# Designing a nanobody against a Streptomyces PqqD family protein

Target, a PqqD family protein from Streptomyces (possibly a single domain of it): MTYRLADGVTVAETDGGTVILDLRTGAYRLLNESGAAVLRHLTEHGAQGDAPARAIAELSARHPEAADAIPGDVHLVVRALLEAKVVERS

Starting nanobody, numbered sequentially along the chain rather than by an antibody scheme: QVQLVESGGGLAQAGGSLRLSCAASGRTSSRDRMAWFRQPPGKEREFVAAGGSDLLGTYYADSVKGRFTISRDNAKNTVYLQMNSLKPEDTAVYYCAALVVSDDDPSDYFTYWGQGTQVTVSS

A model of the two together, with the target as the first chain:
Amino acid sequence: MTYRLADGVTVAETDGGTVILDLRTGAYRLLNESGAAVLRHLTEHGAQGDAPARAIAELSARHPEAADAIPGDVHLVVRALLEAKVVERS
Amino acid sequence: QVQLVESGGGLAQAGGSLRLSCAASGRTSSRDRMAWFRQPPGKEREFVAAGGSDLLGTYYADSVKGRFTISRDNAKNTVYLQMNSLKPEDTAVYYCAALVVSDDDPSDYFTYWGQGTQVTVSS
């Protein structure tokens, strides 16, 4: 499964975190560092496939204390981003 | 197998509030995650809210952000949707969904759906 950032959506880094700006609606979303990592795997490496698995592996390595929770959290974030049409399957 | 039962729907006036509950039973795990969707009359089902951990945060559809709040009681395997400042366009059947991580492969999951609860907001 591959993913990409949807047309009309841009991503910017700020002092407060990573911002998703949806030019279609004028809406924006702030992601923390972990959420930004998930987005990067979906959009920068999504053509390689298996982006959720790569995000799970990265976050589990960085946060071993949360490793049991991370798969469910990543799946939820990916689902939320797809449903918001911020990312799309490609 | 997970069974999901939504409750708390009903009739509200514009500007009012409702609280939805979704109780999960059967085979559940602390790894599972819960979300709310809704289906307005004549439209496709759309995402409303999903709750994550402190690590990844919570997510809301733009149309409900600031008005709706998702929360969870892990001891009861129950997720809630507090709906404030209701609008007629919030009228829909609200569905609870469970994202159940595969036992065999944590990079895979299944989605289970409740039967839905009607929310009607009159002007």

All structures and outcomes described here are computed predictions, and none is an experimental measurement.

## 1. D54P

D54P, in the binder's CDR2, is disfavored by the calculation relative to the starting design, which remains the incumbent. D54 only grazes the target's N32, yet the proline variant cannot be placed reliably on the target. Proline restricts the backbone, so a change in loop shape is one possible cause.

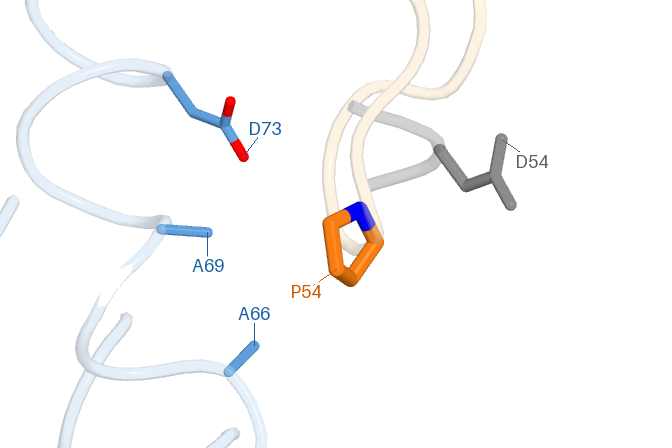
D54P near target A66, A69 and D73, with the old side chain gray, the new one orange and target residues blue. These views use one predicted model apiece and draw its polar contacts as dashes; a bond that most other predictions lack is treated as absent in the text.

## 2. L55I

The calculation is indifferent to L55I, and the incumbent stays. This CDR2 leucine rests against target S34, H63 and I70, while its backbone hydrogen-bonds to N32. Isoleucine keeps that bond and trades S34 for A66. A hydrophobic side chain of equal size apparently serves about as well.

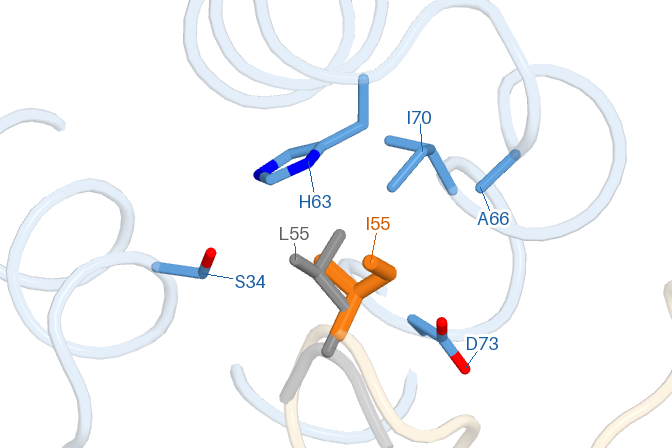
L55I with target S34, H63, A66, I70 and D73.

## 3. L56N

L56N is strongly disfavored and is discarded. The original CDR2 leucine lies against target S34, D73, V74 and V77. The asparagine variant has no dependable pose, so its contacts are unknown. A polar amide is probably a poor partner for the valines, which offer no side-chain hydrogen bonds to replace those it makes with water.

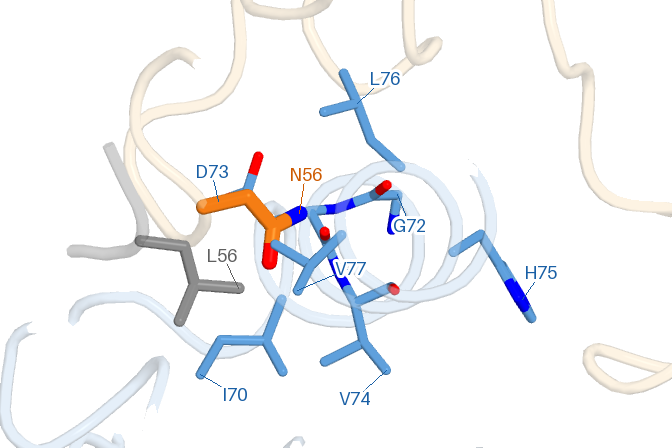
L56N, laid onto the earlier design's pose, with target residues I70 through V77.

## 4. L56F

The calculation favors L56F, and this design becomes the incumbent. Phenylalanine retains target S34, D73 and V77, gives up V74, and reaches the target's G35, V38 and L59. Elsewhere, the backbone of binder L55 gains a hydrogen bond to target S34, and binder L99 leaves target H75. The ring plausibly helps by covering hydrophobic surface between the target's helices.

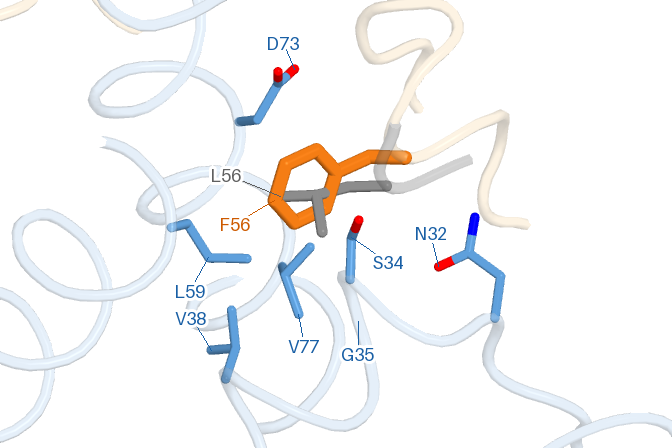
L56F with target N32, S34, G35, V38, L59, D73 and V77.

## 5. G52L

G52L is neither favored nor disfavored, so the F56 incumbent stands. Glycine at this CDR2 position hardly reaches target D73 and L76, whereas leucine sits against both. Binder R31, R33 and A35 also gain contacts with target D68, A69 and L76, respectively. However, binder L55 loses its packing against target S34, and binder Y59 loses L76 and A80. The gains and losses may simply cancel.

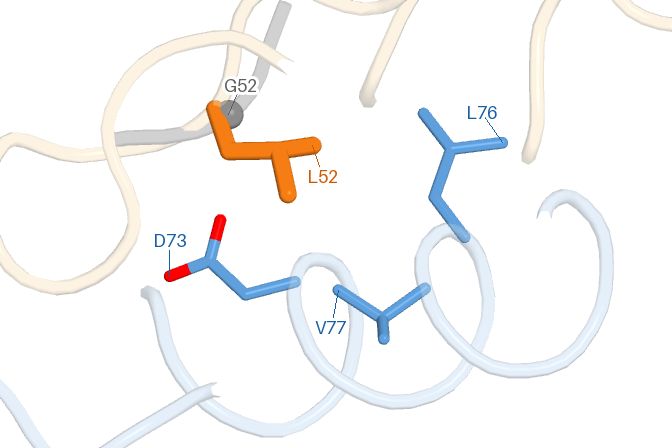
G52L with target D73, L76 and V77.

## 6. F56Y

F56Y is heavily disfavored by the calculation and is dropped. Phenylalanine sits among target residues that include V38, L59 and V77, and adding a hydroxyl leaves the complex without a trustworthy pose. The hydroxyl may be too bulky or lack a hydrogen-bond partner. Together with asparagine, this suggests that the site rejects polar groups.

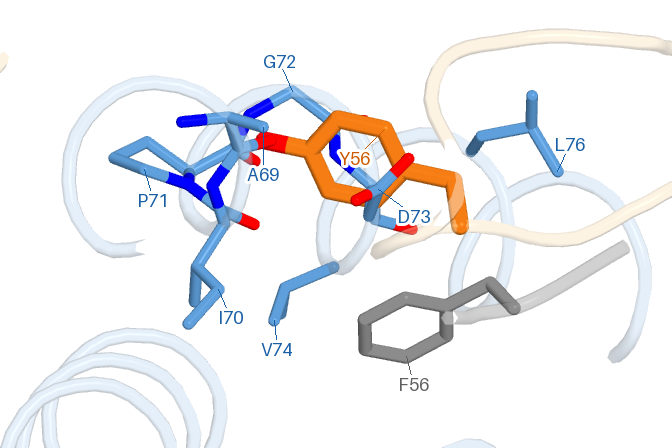
F56Y, laid onto the earlier design's pose, with target A69 through V74 and L76.

## 7. R33S

R33S, in CDR1, is disfavored, leaving the incumbent in place. Arginine forms a salt bridge with target D73, hydrogen-bonds to the backbone of A69 and lies against G72 and L76. Serine keeps G72 and L76 and hydrogen-bonds to D73's side chain and backbone, but loses the salt bridge and the A69 bond. Among other shifts, binder T111 loses its hydrogen bond to target R79. A short, neutral residue seems only a partial replacement for arginine's charge and reach.

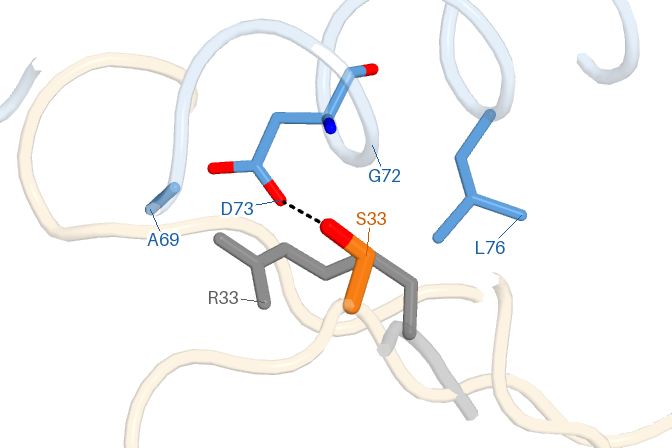
R33S with target A69, G72, D73 and L76.

## 8. S53R

The calculation strongly disfavors S53R, and it is not kept. This CDR2 serine hydrogen-bonds to target D73 through both its backbone and its hydroxyl. Arginine keeps the backbone bond, but its side chain merely leans on D73. Binder R31 gains target D68, while binder L55, Y59 and T111 lose contacts with target S34, L76 and R79, respectively. A small hydrogen-bond donor appears to fit where a long one disturbs its surroundings.

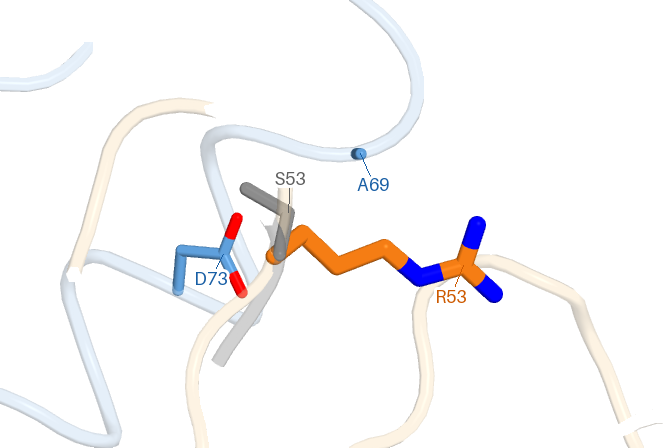
S53R with target A69 and D73.

## 9. S107V

S107V, in CDR3, is disfavored by a wide margin and is set aside. Both serine and valine touch the target's A53, and the valine variant adds a backbone hydrogen bond to target H75. Binder L99 gains target R79, while binder Y59 loses A80. These modest changes do not explain so large a penalty.

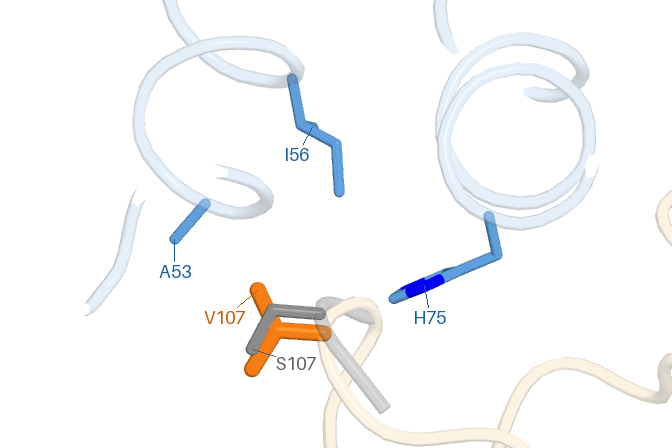
S107V with the target's A53, I56 and H75.

## 10. F56I

F56I is favored by the calculation and gives the new incumbent. Isoleucine keeps target S34, D73 and V77 but no longer reaches the target's G35, V38 or L59. Binder Y59 gains target L31, and the backbone bond from binder L55 to target S34 disappears.

The ring's extra reach is therefore unnecessary. Leucine, phenylalanine and isoleucine share a nonpolar character, and isoleucine's compact, branched shape may let its neighbors settle better, although the contacts do not establish this.

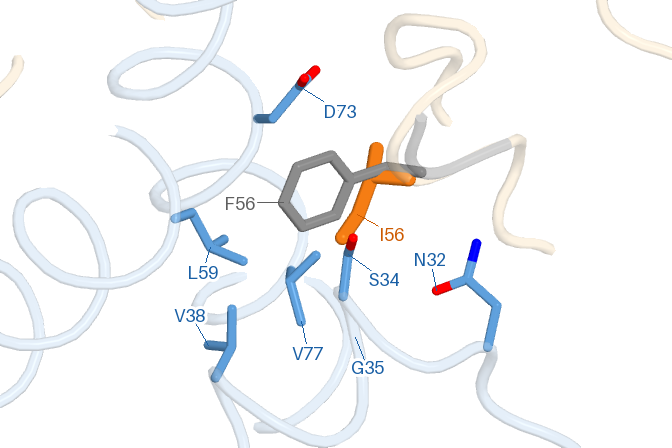
F56I with target N32, S34, G35, V38, L59, D73 and V77.

## 11. G52L

Made on the I56 incumbent, G52L is strongly disfavored, and glycine stays. Leucine again meets target D73 and L76, and binder R31 and R33 again gain target D68 and A69. Binder Y59 loses target L76 as before, but now binder I56 loses S34 and framework F37 loses E83. Since the same substitution is neutral alongside F56, the room for bulk here seems to depend on position 56.

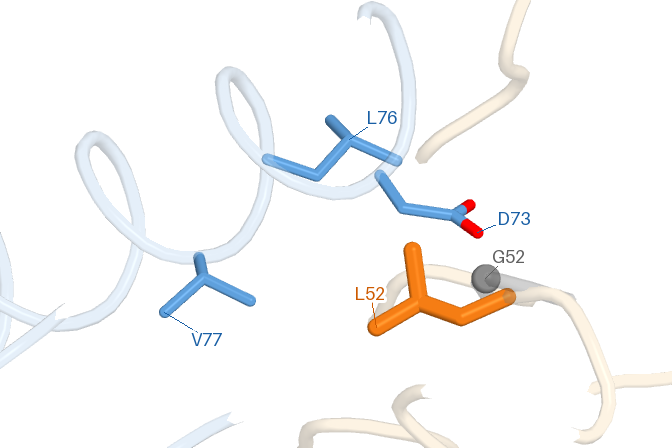
G52L with target D73, L76 and V77.

## 12. D54P

On the I56 incumbent, the calculation favors D54P, and the proline is carried forward. Neither aspartate nor proline holds a stable contact with the target, so direct interactions do not explain the gain. Proline may stiffen CDR2 in a shape that suits I56 but not the original L56. The reversal from design 1 shows how a substitution's effect can depend on nearby residues.

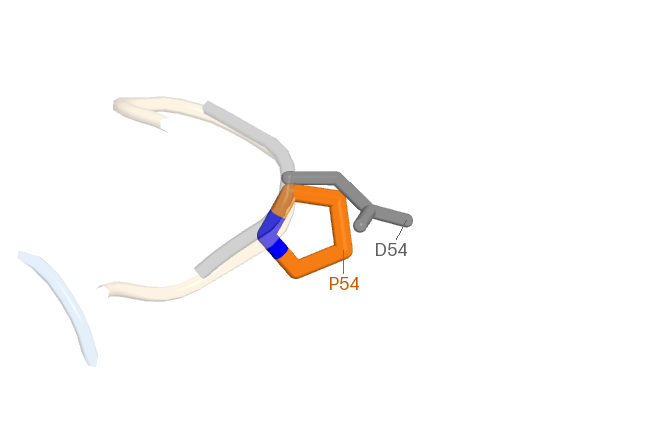
D54P, with no target residue close enough to be drawn.

## 13. S53R

S53R is strongly disfavored on the P54 incumbent too, and is rejected. This time arginine forms a salt bridge with target D73, but both of serine's hydrogen bonds to it are gone. Binder L55 gains a backbone bond to target S34 and binder L99 meets H75, while binder D108 loses the backbone bond it makes to H75 in the incumbent. Complementary charge apparently cannot replace serine's close fit.

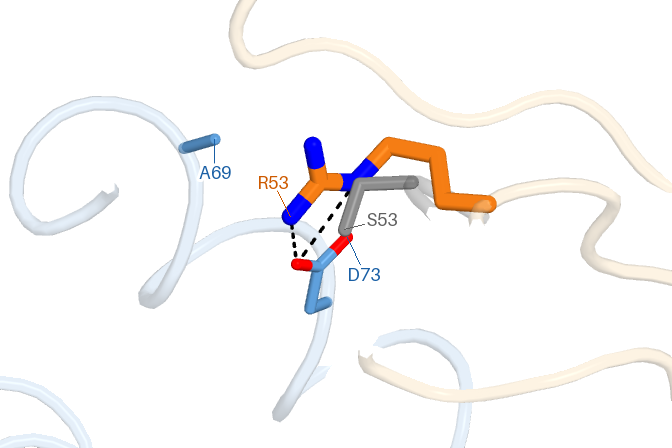
S53R with target A69 and D73.

## 14. A50W

The calculation weighs heavily against A50W, so alanine is retained. This CDR2 alanine touches target L76, and tryptophan extends to V77 and A80. Other gains include a salt bridge from binder E44 to target K85. Yet binder S53 loses its backbone bond to target D73, binder I56 loses S34 and binder F47 loses E83. The large ring probably shifts the binder away from interactions that matter more.

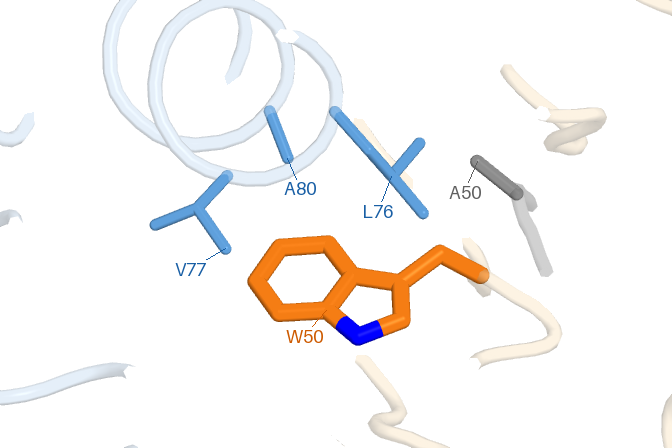
A50W with target L76, V77 and A80.

## 15. S53I

S53I is sharply disfavored, and the incumbent is unchanged. Isoleucine has no hydroxyl to reproduce serine's side-chain bond to target D73, and no reliable pose emerges. Like arginine, it is bulkier than serine, which supports the inference that this position needs to be both small and polar.

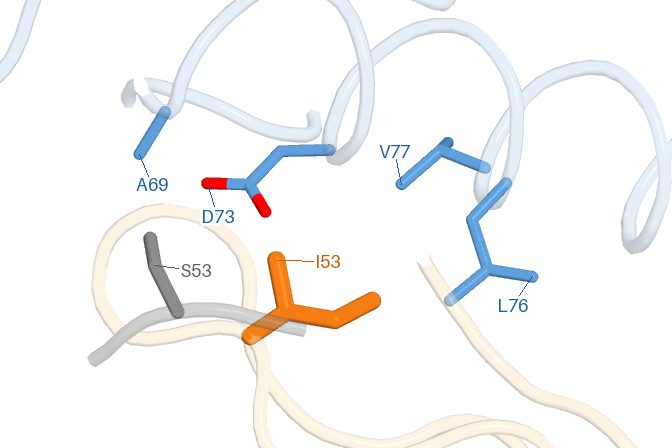
S53I with target A69, D73, L76 and V77.

## 16. Y59R

Y59R is also strongly disfavored and goes no further. The CDR2 tyrosine covers a hydrophobic patch formed by target L31, on a strand, and L76, V77 and A80, on a helix. With arginine, the placement of the binder becomes uncertain. A flexible, charged side chain is likely a poor substitute for an aromatic ring on this surface.

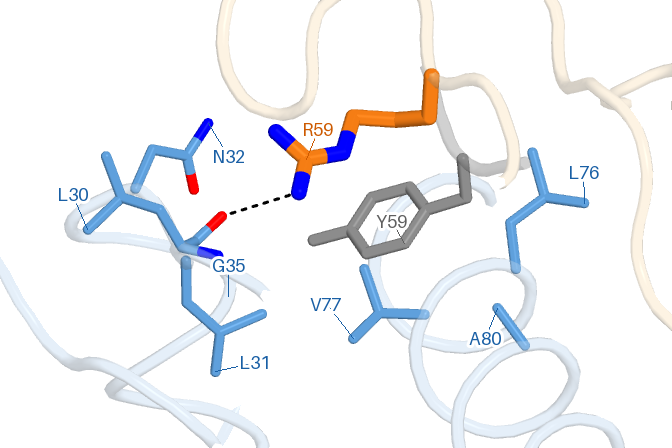
Y59R with target L30, L31, N32, G35, L76, V77 and A80.

## 17. L55T

The calculation disfavors L55T by a large margin, and leucine remains. Threonine preserves the backbone bond to target N32 but loses the packing against S34, H63 and I70. A new hydrogen bond from binder K65 to the backbone of target Y28 does not compensate. Isoleucine branches at the same carbon and is tolerated in design 2, so threonine's smaller size and polarity are the likelier problems.

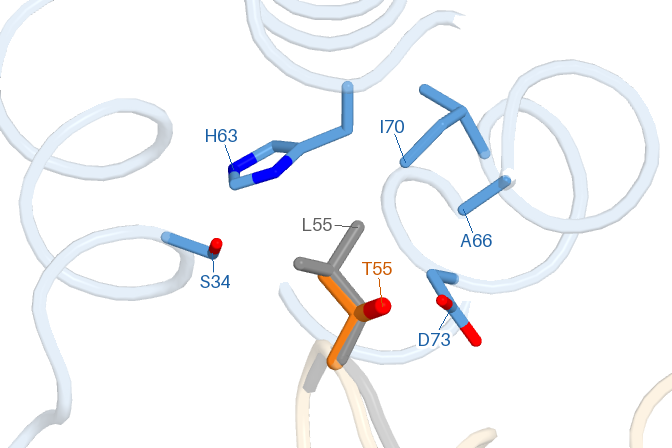
L55T with target S34, H63, A66, I70 and D73.

## 18. T111A

T111A is strongly disfavored and is not adopted. This CDR3 threonine hydrogen-bonds to target R79, while alanine makes no lasting contact with the target. With no other contact changes apparent, the lost hydrogen bond is the simplest explanation.

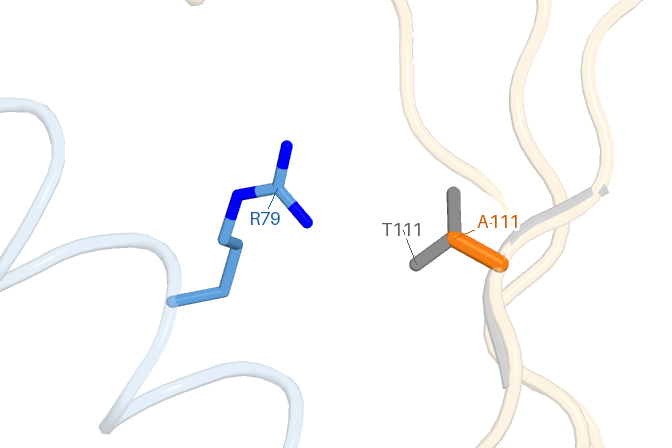
T111A with target R79.

## 19. Y109L

Y109L, also in CDR3, is heavily disfavored, and the incumbent holds. Tyrosine and leucine both lie against target H75. In the variant, however, binder D108 loses its backbone bond to H75, while the backbones of binder R31 and target G72 gain a hydrogen bond. The flat ring may suit histidine better, or help hold CDR3 in position.

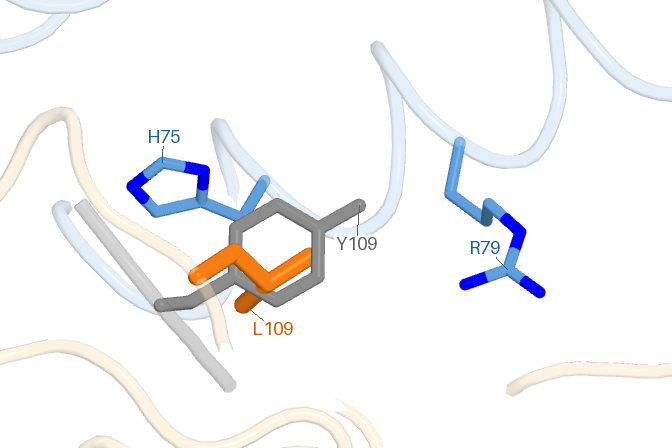
Y109L with target H75 and R79.

## The final design

The best design is design 12, which carries D54P+L56I relative to the start: QVQLVESGGGLAQAGGSLRLSCAASGRTSSRDRMAWFRQPPGKEREFVAAGGSPLIGTYYADSVKGRFTISRDNAKNTVYLQMNSLKPEDTAVYYCAALVVSDDDPSDYFTYWGQGTQVTVSS

It is strongly favored over the starting nanobody by the calculation, and its interface is predicted with confidence.

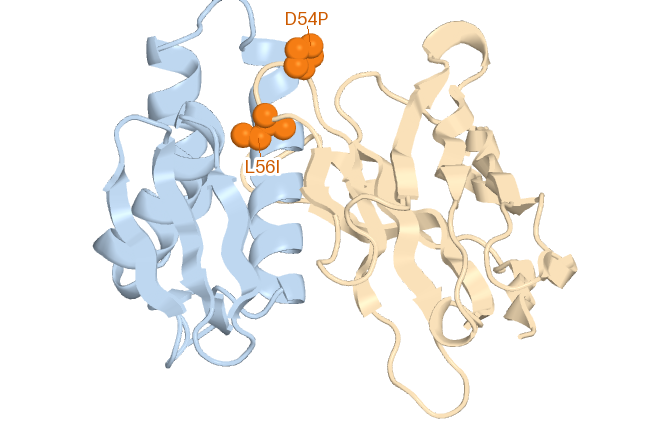
The whole final complex, with the target pale blue, the binder pale orange and the side chains that differ from the start as orange spheres.

## What this target wants from a binder

The predicted interface centers on the target's helical stretch from D68 to E83. Around target D73, the predictions favor a long, positive arginine at binder position 33 and a small, hydrogen-bonding serine at 53. Farther along, they favor T111 bonding to target R79 and an aromatic Y109 against target H75.

Hydrophobic packing comes largely from CDR2. The predictions favor leucine or isoleucine at binder position 55, against target H63 and I70, and tyrosine at 59, over target L31, L76, V77 and A80. Position 56, beside target S34, D73 and V77, does best when nonpolar, with isoleucine ahead of phenylalanine and then leucine. Proline at 54 is favored alongside I56 but disfavored alongside L56.

The binder's framework also takes part, with F37 and F47 near target E83 and D62 forming a salt bridge with target R29, though none of these is tested by substitution.

The predictions argue against polar groups at binder position 56, threonine at 55, arginine at 59 and valine at 107. They also favor keeping positions 50, 52 and 53 small, since added bulk there never helps, even when it creates new contacts.